Client: The target is an SRCR domain-containing protein from Percomorphaceae, with this sequence: FSCRSSFLVWYLLRAVRLADGDNKCSGRVEVLRHDQWGTVCDHAWDLREADVVCLELGCGLAESALHGAAFGPGKGEIWLRHVQCSGHESSLTRCAVVLQTNSYCTHEDDAGVKCSGETPPLW

The starting nanobody, numbered sequentially along the chain, is: QVQLVESGGGLVQAGGSLRLSCAVSGRTSSTYRMGWFRQAPGKEREFVATILWPLGLALYADSVKGRFTISRDTAKNMVFLQMNSLKIEDTALYYCAVLLSINARDVFDARSYSYWGQGTQVTVSS

Consultant: All structures and outcomes here come from computation, and none reflects a measured affinity.

Client: Tell me plainly whether D109S is predicted to help or harm binding.

Consultant: It is predicted to harm it, so the starting design stays. Neither Asp109 in the nanobody's CDR3 nor its serine replacement makes lasting contact with the target. Elsewhere, the nanobody's Tyr32 stops packing against target Asp51. The aspartate may help shape the loop, but that is only an inference.

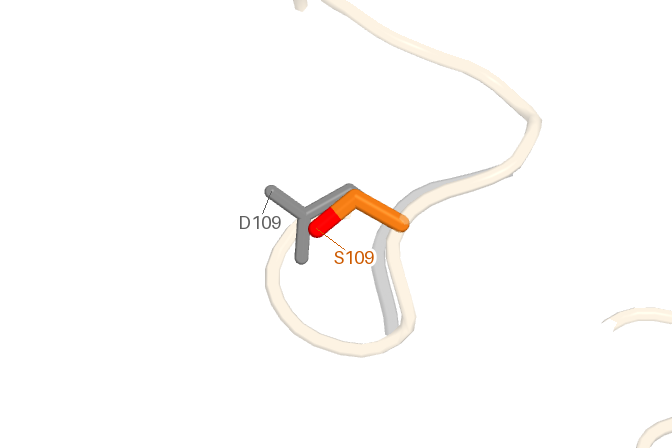
D109S, with the old side chain in gray and the new in orange; target residues, blue in these close-ups, are too distant to appear. Dashes in these pictures mark polar contacts in a single prediction; the text goes by what most predictions agree on, which may be fewer bonds.

Client: Could L99E weaken the interaction?

Consultant: Yes, it likely weakens it greatly. Leu99 in CDR3 rests against target Leu47, a hydrophobic pairing. With glutamate, no reliable bound arrangement emerges. A carboxylate probably pays heavily for leaving water to sit beside a leucine.

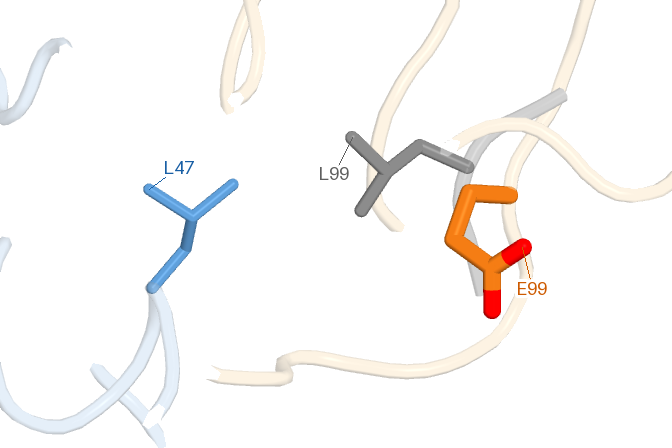
L99E laid onto the earlier design's pose, with target Leu47.

Client: What consequence does R33V have for binding?

Consultant: Predicted binding becomes much weaker. Arg33 in CDR1 forms a salt bridge with target Asp51 and a hydrogen bond to the backbone of target Ala62. Valine's short, uncharged side chain can supply neither, which plausibly explains why the variant cannot be placed with confidence.

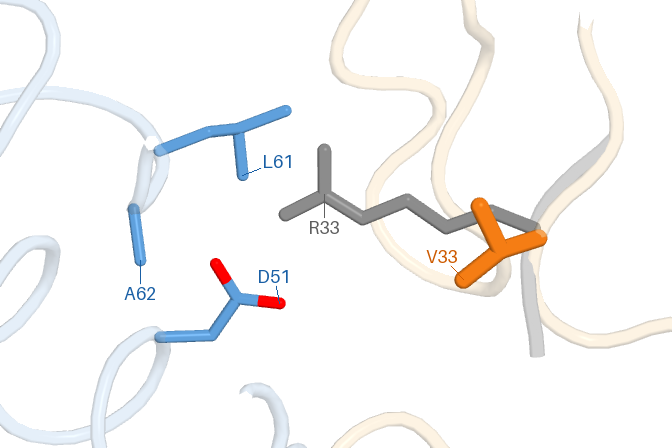
R33V superimposed on the earlier pose, with target Asp51, Leu61 and Ala62.

Client: I only have budget for variants expected to improve binding. Does L57W qualify?

Consultant: It doesn't; predicted binding falls sharply. Leu57 in CDR2 lies against target Leu61, and the tryptophan variant has no dependable pose. Both side chains are hydrophobic, so I suspect the large, rigid ring is the wrong shape for this spot.

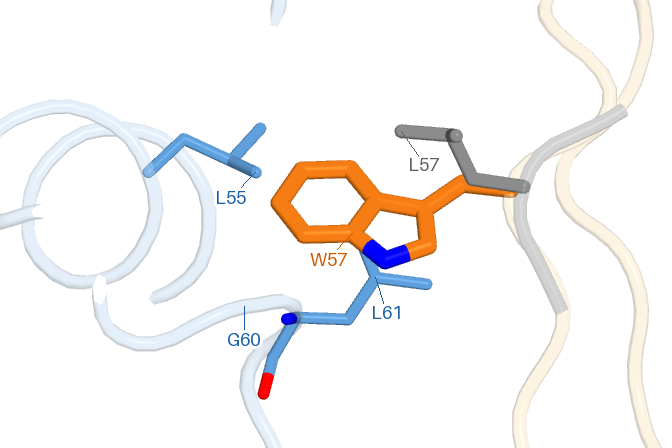
L57W overlaid on the earlier pose, with target Leu55, Gly60 and Leu61.

Client: Does F108V weaken or strengthen the modelled grip on the target?

Consultant: It weakens it severely, leaving the modelled complex uncertain. Phe108 in CDR3 packs against target Glu63. Valine probably cannot cover the same surface, and the ring may also support the loop itself.

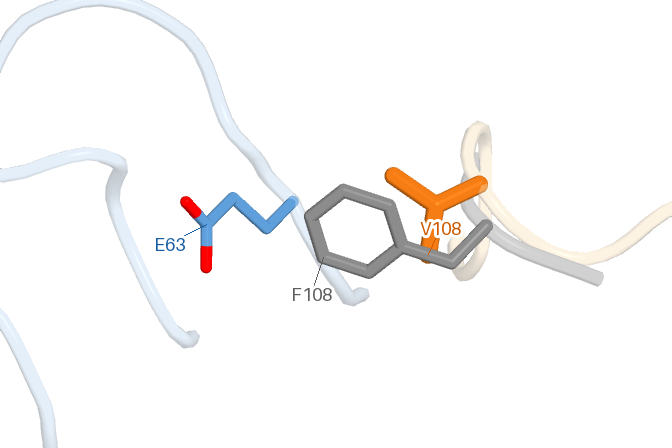
F108V laid onto the earlier pose, with target Glu63.

Client: Is complex formation favoured or disfavoured by Y32R?

Consultant: Neither; the prediction is about the same, so the starting design remains the best design so far. Tyr32 in CDR1 touches target Leu47, Arg48, Asp51 and Gly87, and hydrogen-bonds to Asp51. Arginine gives up Leu47 and Arg48, but forms a salt bridge with Asp51 and a hydrogen bond to the Gly87 backbone. The nanobody's Pro54 also meets target His88. The gains seem to offset the lost aromatic packing.

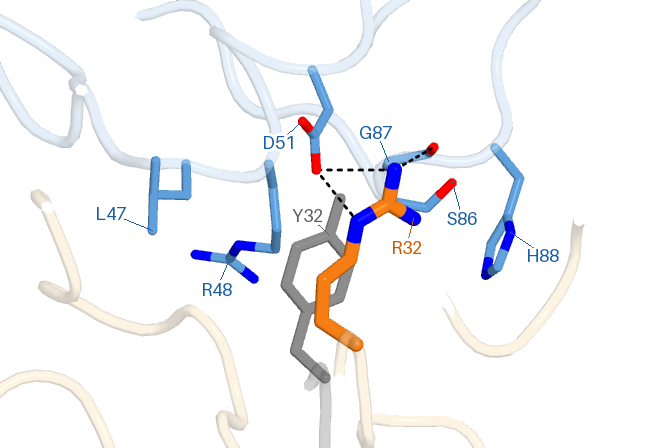
Y32R with target Leu47, Arg48, Asp51, Ser86, Gly87 and His88.

Client: In plain terms, should I102R help or harm binding?

Consultant: It is predicted to help, and this becomes the best design so far. Ile102 in CDR3 only grazes target Asp46 and Arg48. Arginine packs against Arg48, forms a salt bridge with target Glu49 and hydrogen-bonds to the backbone of target Cys85.

Elsewhere, the nanobody's Leu100 gains a backbone hydrogen bond to Arg48 and its Pro54 meets target His88. Its Leu99 leaves target Leu47, and its Asn103 loses a backbone bond to Asp46. The new interactions apparently outweigh these losses and the closeness of two positive arginines.

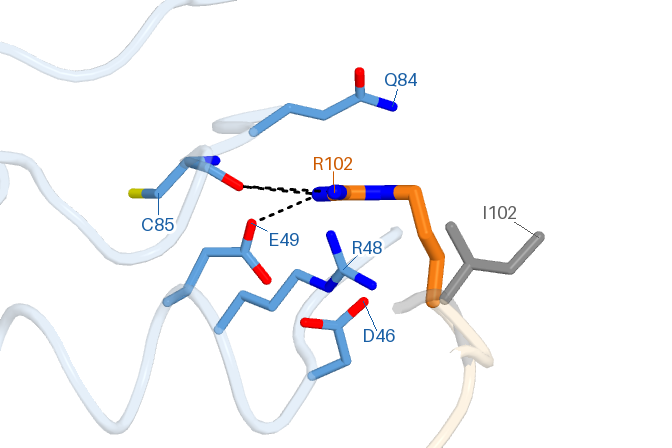
I102R with target Asp46, Arg48, Glu49, Gln84 and Cys85.

Client: Starting from that design, could R105M weaken the interaction?

Consultant: Yes, a large loss is predicted, with no trustworthy pose. Arg105 in CDR3 makes a backbone-to-backbone hydrogen bond with target Ala65, and both packs against and hydrogen-bonds to target His67. Methionine keeps much of the length but lacks the charged, hydrogen-donating tip, so that tip probably matters.

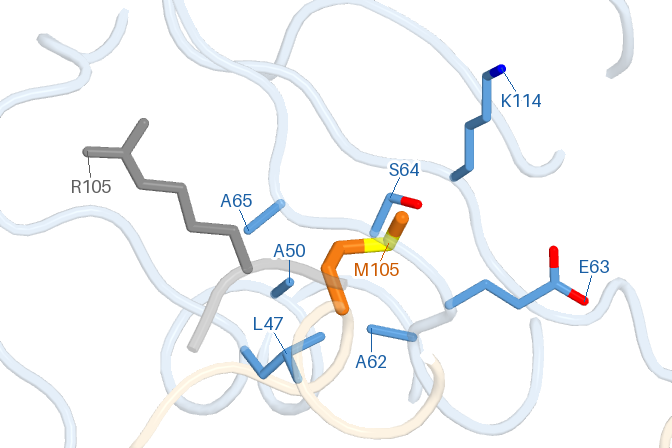
R105M superimposed on the earlier pose, with target residues including Glu63, Ser64 and Ala65.

Client: What does R102K do to binding?

Consultant: Predicted binding becomes weaker, so arginine stays. Lysine in this CDR3 position merely brushes target Asp46, losing the contacts with Arg48, Glu49 and Cys85. The nanobody's Ser101 now touches Arg48, but its Leu100 loses the backbone bond there and its Leu52 leaves target Leu61. Positive charge alone seems insufficient: arginine's flat guanidinium group can engage several partners across a wider span than lysine's amine.

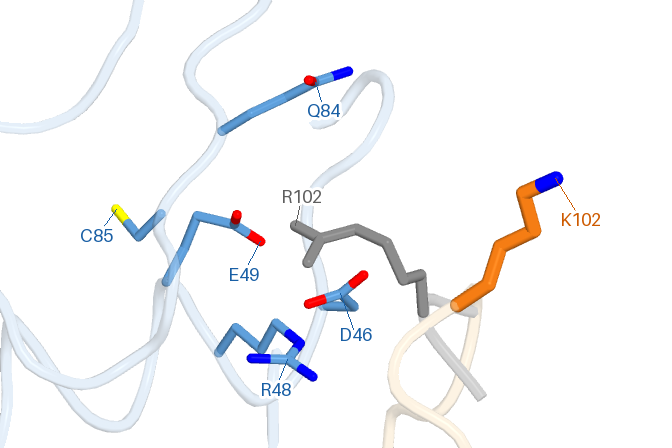
R102K with target Asp46, Arg48, Glu49, Gln84 and Cys85.

Client: Does D106S earn a place in my budget for predicted improvements?

Consultant: It doesn't; predicted binding is essentially flat. Aspartate and serine at this CDR3 position both just skim target Leu47, Glu63 and Ser64. The nanobody's Ala104 and Val107 gain packing against Leu47, without a clear benefit. The charge here appears dispensable, but the swap is not kept.

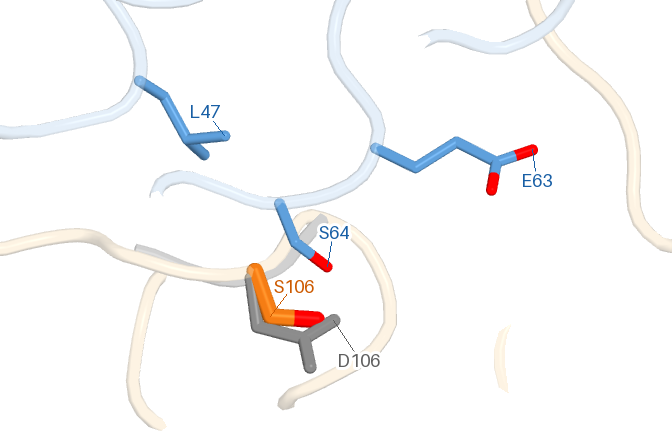
D106S with target Leu47, Glu63 and Ser64.

Client: Would you expect A104W to loosen or tighten the grip?

Consultant: To loosen it greatly; the prediction no longer settles on a credible complex. Ala104 in CDR3 hydrogen-bonds to target Leu47, backbone to backbone. That requires a close approach, which probably leaves too little room for tryptophan.

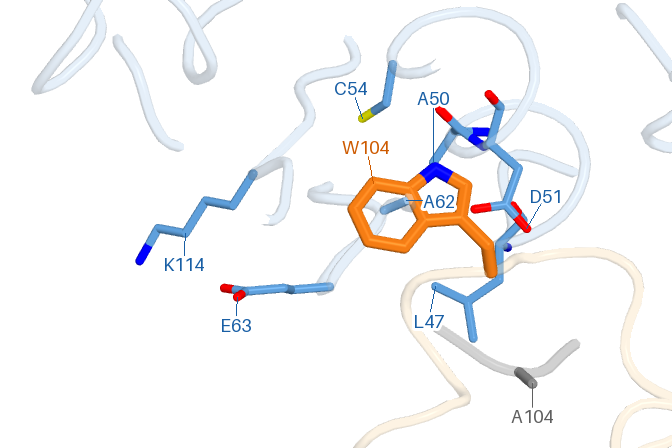
A104W overlaid on the earlier pose, with target residues including Leu47, Ala50, Asp51 and Ala62.

Client: Does P54K favour or disfavour complex formation?

Consultant: It favours it in the prediction, and joins I102R in the best design so far. The contacts don't explain the gain: proline and lysine at this CDR2 position both rest against target His88, while the nanobody's Tyr32 loses its packing on target Asp51. Replacing proline might let the loop settle more comfortably.

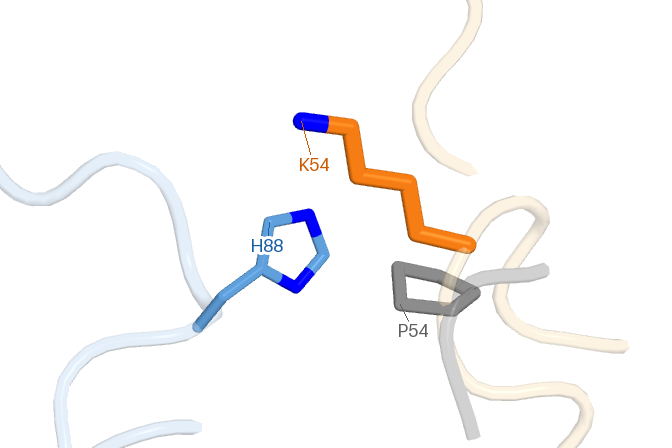
P54K with target His88.

Client: Tell me whether V107T is expected to help or harm.

Consultant: It is expected to help binding, and is carried forward with I102R/P54K. Val107 in CDR3 packs against target Glu63 and shares a backbone-to-backbone hydrogen bond with it. Threonine keeps both and adds hydrogen bonds to the backbone of target Ala62 and Glu63. It has nearly valine's shape, so it probably fits the same space while its hydroxyl satisfies polar backbone groups. The nanobody's Tyr32 also regains packing on target Asp51, and its Leu52 meets target His88.

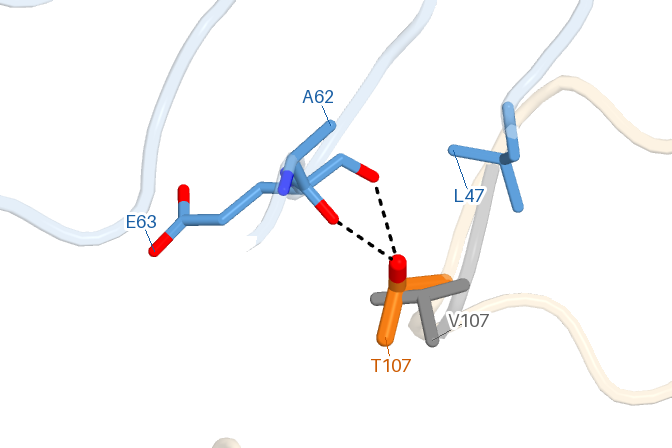
V107T with target Leu47, Ala62 and Glu63.

Client: Could K54T weaken the interaction?

Consultant: Unlikely; predicted binding stays similar, and lysine is retained. Threonine keeps the CDR2 packing against target His88 and adds a hydrogen bond to it, while the nanobody's Leu52 loses touch with that histidine. This suggests that the earlier gain over proline does not depend on lysine's charge or length.

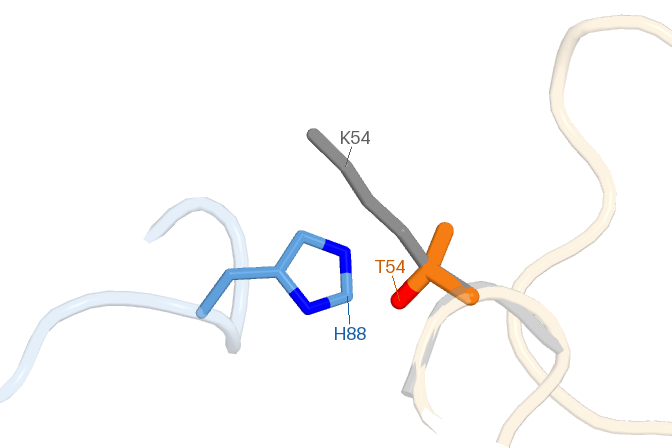
K54T with target His88.

Client: What is the consequence of Y32S for binding?

Consultant: It is computed to become weaker. In the best design so far, Tyr32 in CDR1 touches target Arg48, Asp51, Gly87 and His88, and hydrogen-bonds to Asp51. Serine makes no persistent contact. The nanobody's Leu52 and Leu57 also lose target His88 and Leu55, respectively. Since arginine was tolerated here, reach with a hydrogen-bond donor seems more important than an aromatic ring.

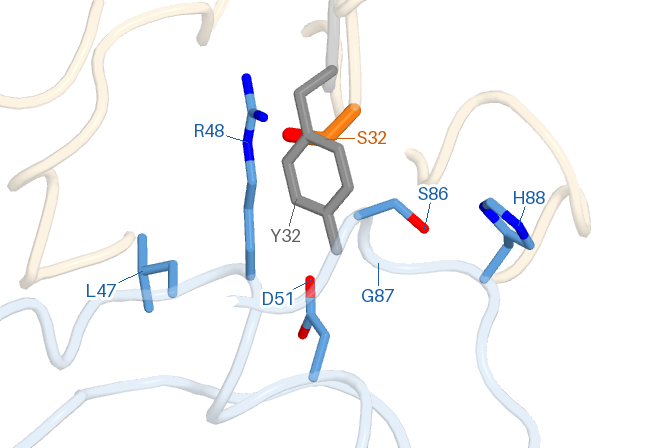
Y32S with target Leu47, Arg48, Asp51, Ser86, Gly87 and His88.

Client: On the same budget rule, does T107R qualify?

Consultant: It doesn't; predicted binding drops steeply. Arginine at this CDR3 position keeps the packing and backbone pairing with target Glu63, and a hydrogen bond to the Ala62 backbone. It loses threonine's extra bond to Glu63 and forms no salt bridge. The nanobody's Arg33 also loses its bond to Ala62, while its Tyr32 and Leu52 stop packing on target Asp51 and His88. A site that suits compact valine and threonine probably cannot take arginine without disturbing its neighbours.

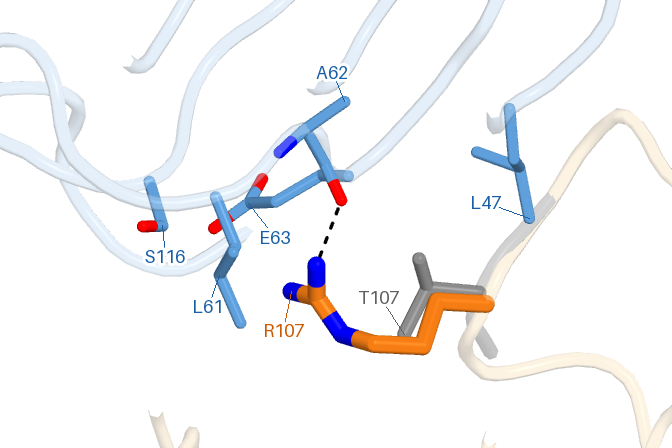
T107R with target Leu47, Leu61, Ala62, Glu63 and Ser116.

Client: Does L59K strengthen or weaken the predicted grip?

Consultant: It weakens it greatly. Leu59 in CDR2 packs against target Leu61 and Ser116. Lysine keeps Ser116 and gains packing and a salt bridge with target Glu63, but abandons Leu61. The nanobody's Leu57 loses Leu61 too, and its Leu52 loses target His88. The new ion pair apparently cannot repay the lost hydrophobic contact.

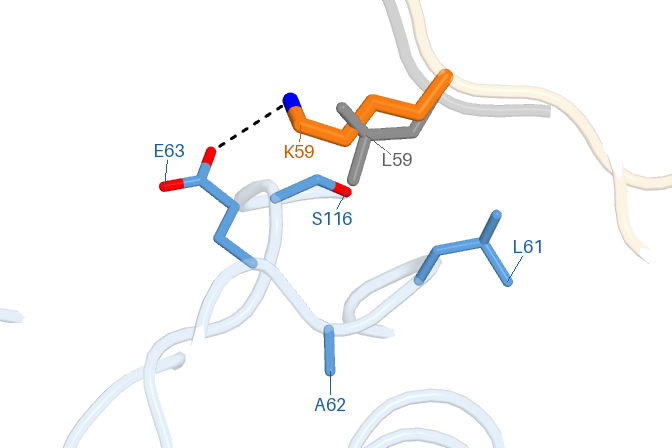
L59K with target Leu61, Ala62, Glu63 and Ser116.

Client: Which design comes out best overall?

Consultant: The one carrying P54K/I102R/V107T, which has a confidently modelled interface and is predicted to bind far better than the start. Its sequence is: QVQLVESGGGLVQAGGSLRLSCAVSGRTSSTYRMGWFRQAPGKEREFVATILWKLGLALYADSVKGRFTISRDTAKNMVFLQMNSLKIEDTALYYCAVLLSRNARDTFDARSYSYWGQGTQVTVSS

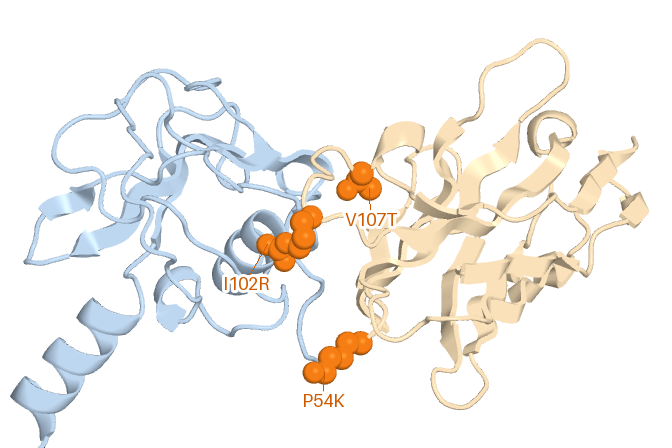
The whole final complex, with the target in pale blue, the nanobody in pale orange and the side chains changed by P54K/I102R/V107T as orange spheres.

Client: What does this target want from a binder?

Consultant: The predictions favour long hydrogen-bond donors facing its acidic residues. Target Asp51 is held by the nanobody's Arg33 and Tyr32, with arginine a workable alternative at 32. The nanobody's Arg102 bridges to target Asp46 and Glu49 in the final model, and its Arg105 engages target His67.

They also favour small residues where CDR3 meets the target's backbone: Ala104 against target Leu47, and Thr107, with its hydroxyl, against target Ala62 and Glu63. The nanobody's Phe108 should stay on Glu63, and its Leu57 and Leu59 on target Leu61. Beside target His88, lysine or threonine at nanobody position 54 appears preferable to proline.

The predictions argue against bulkier side chains at nanobody positions 57, 104 and 107, the charges tried at 59 and 99, and lysine at 102. They also discourage short replacements at 32, 33 and 108, methionine at 105, and serine in place of Asp109, even though that residue makes no steady contact with the target.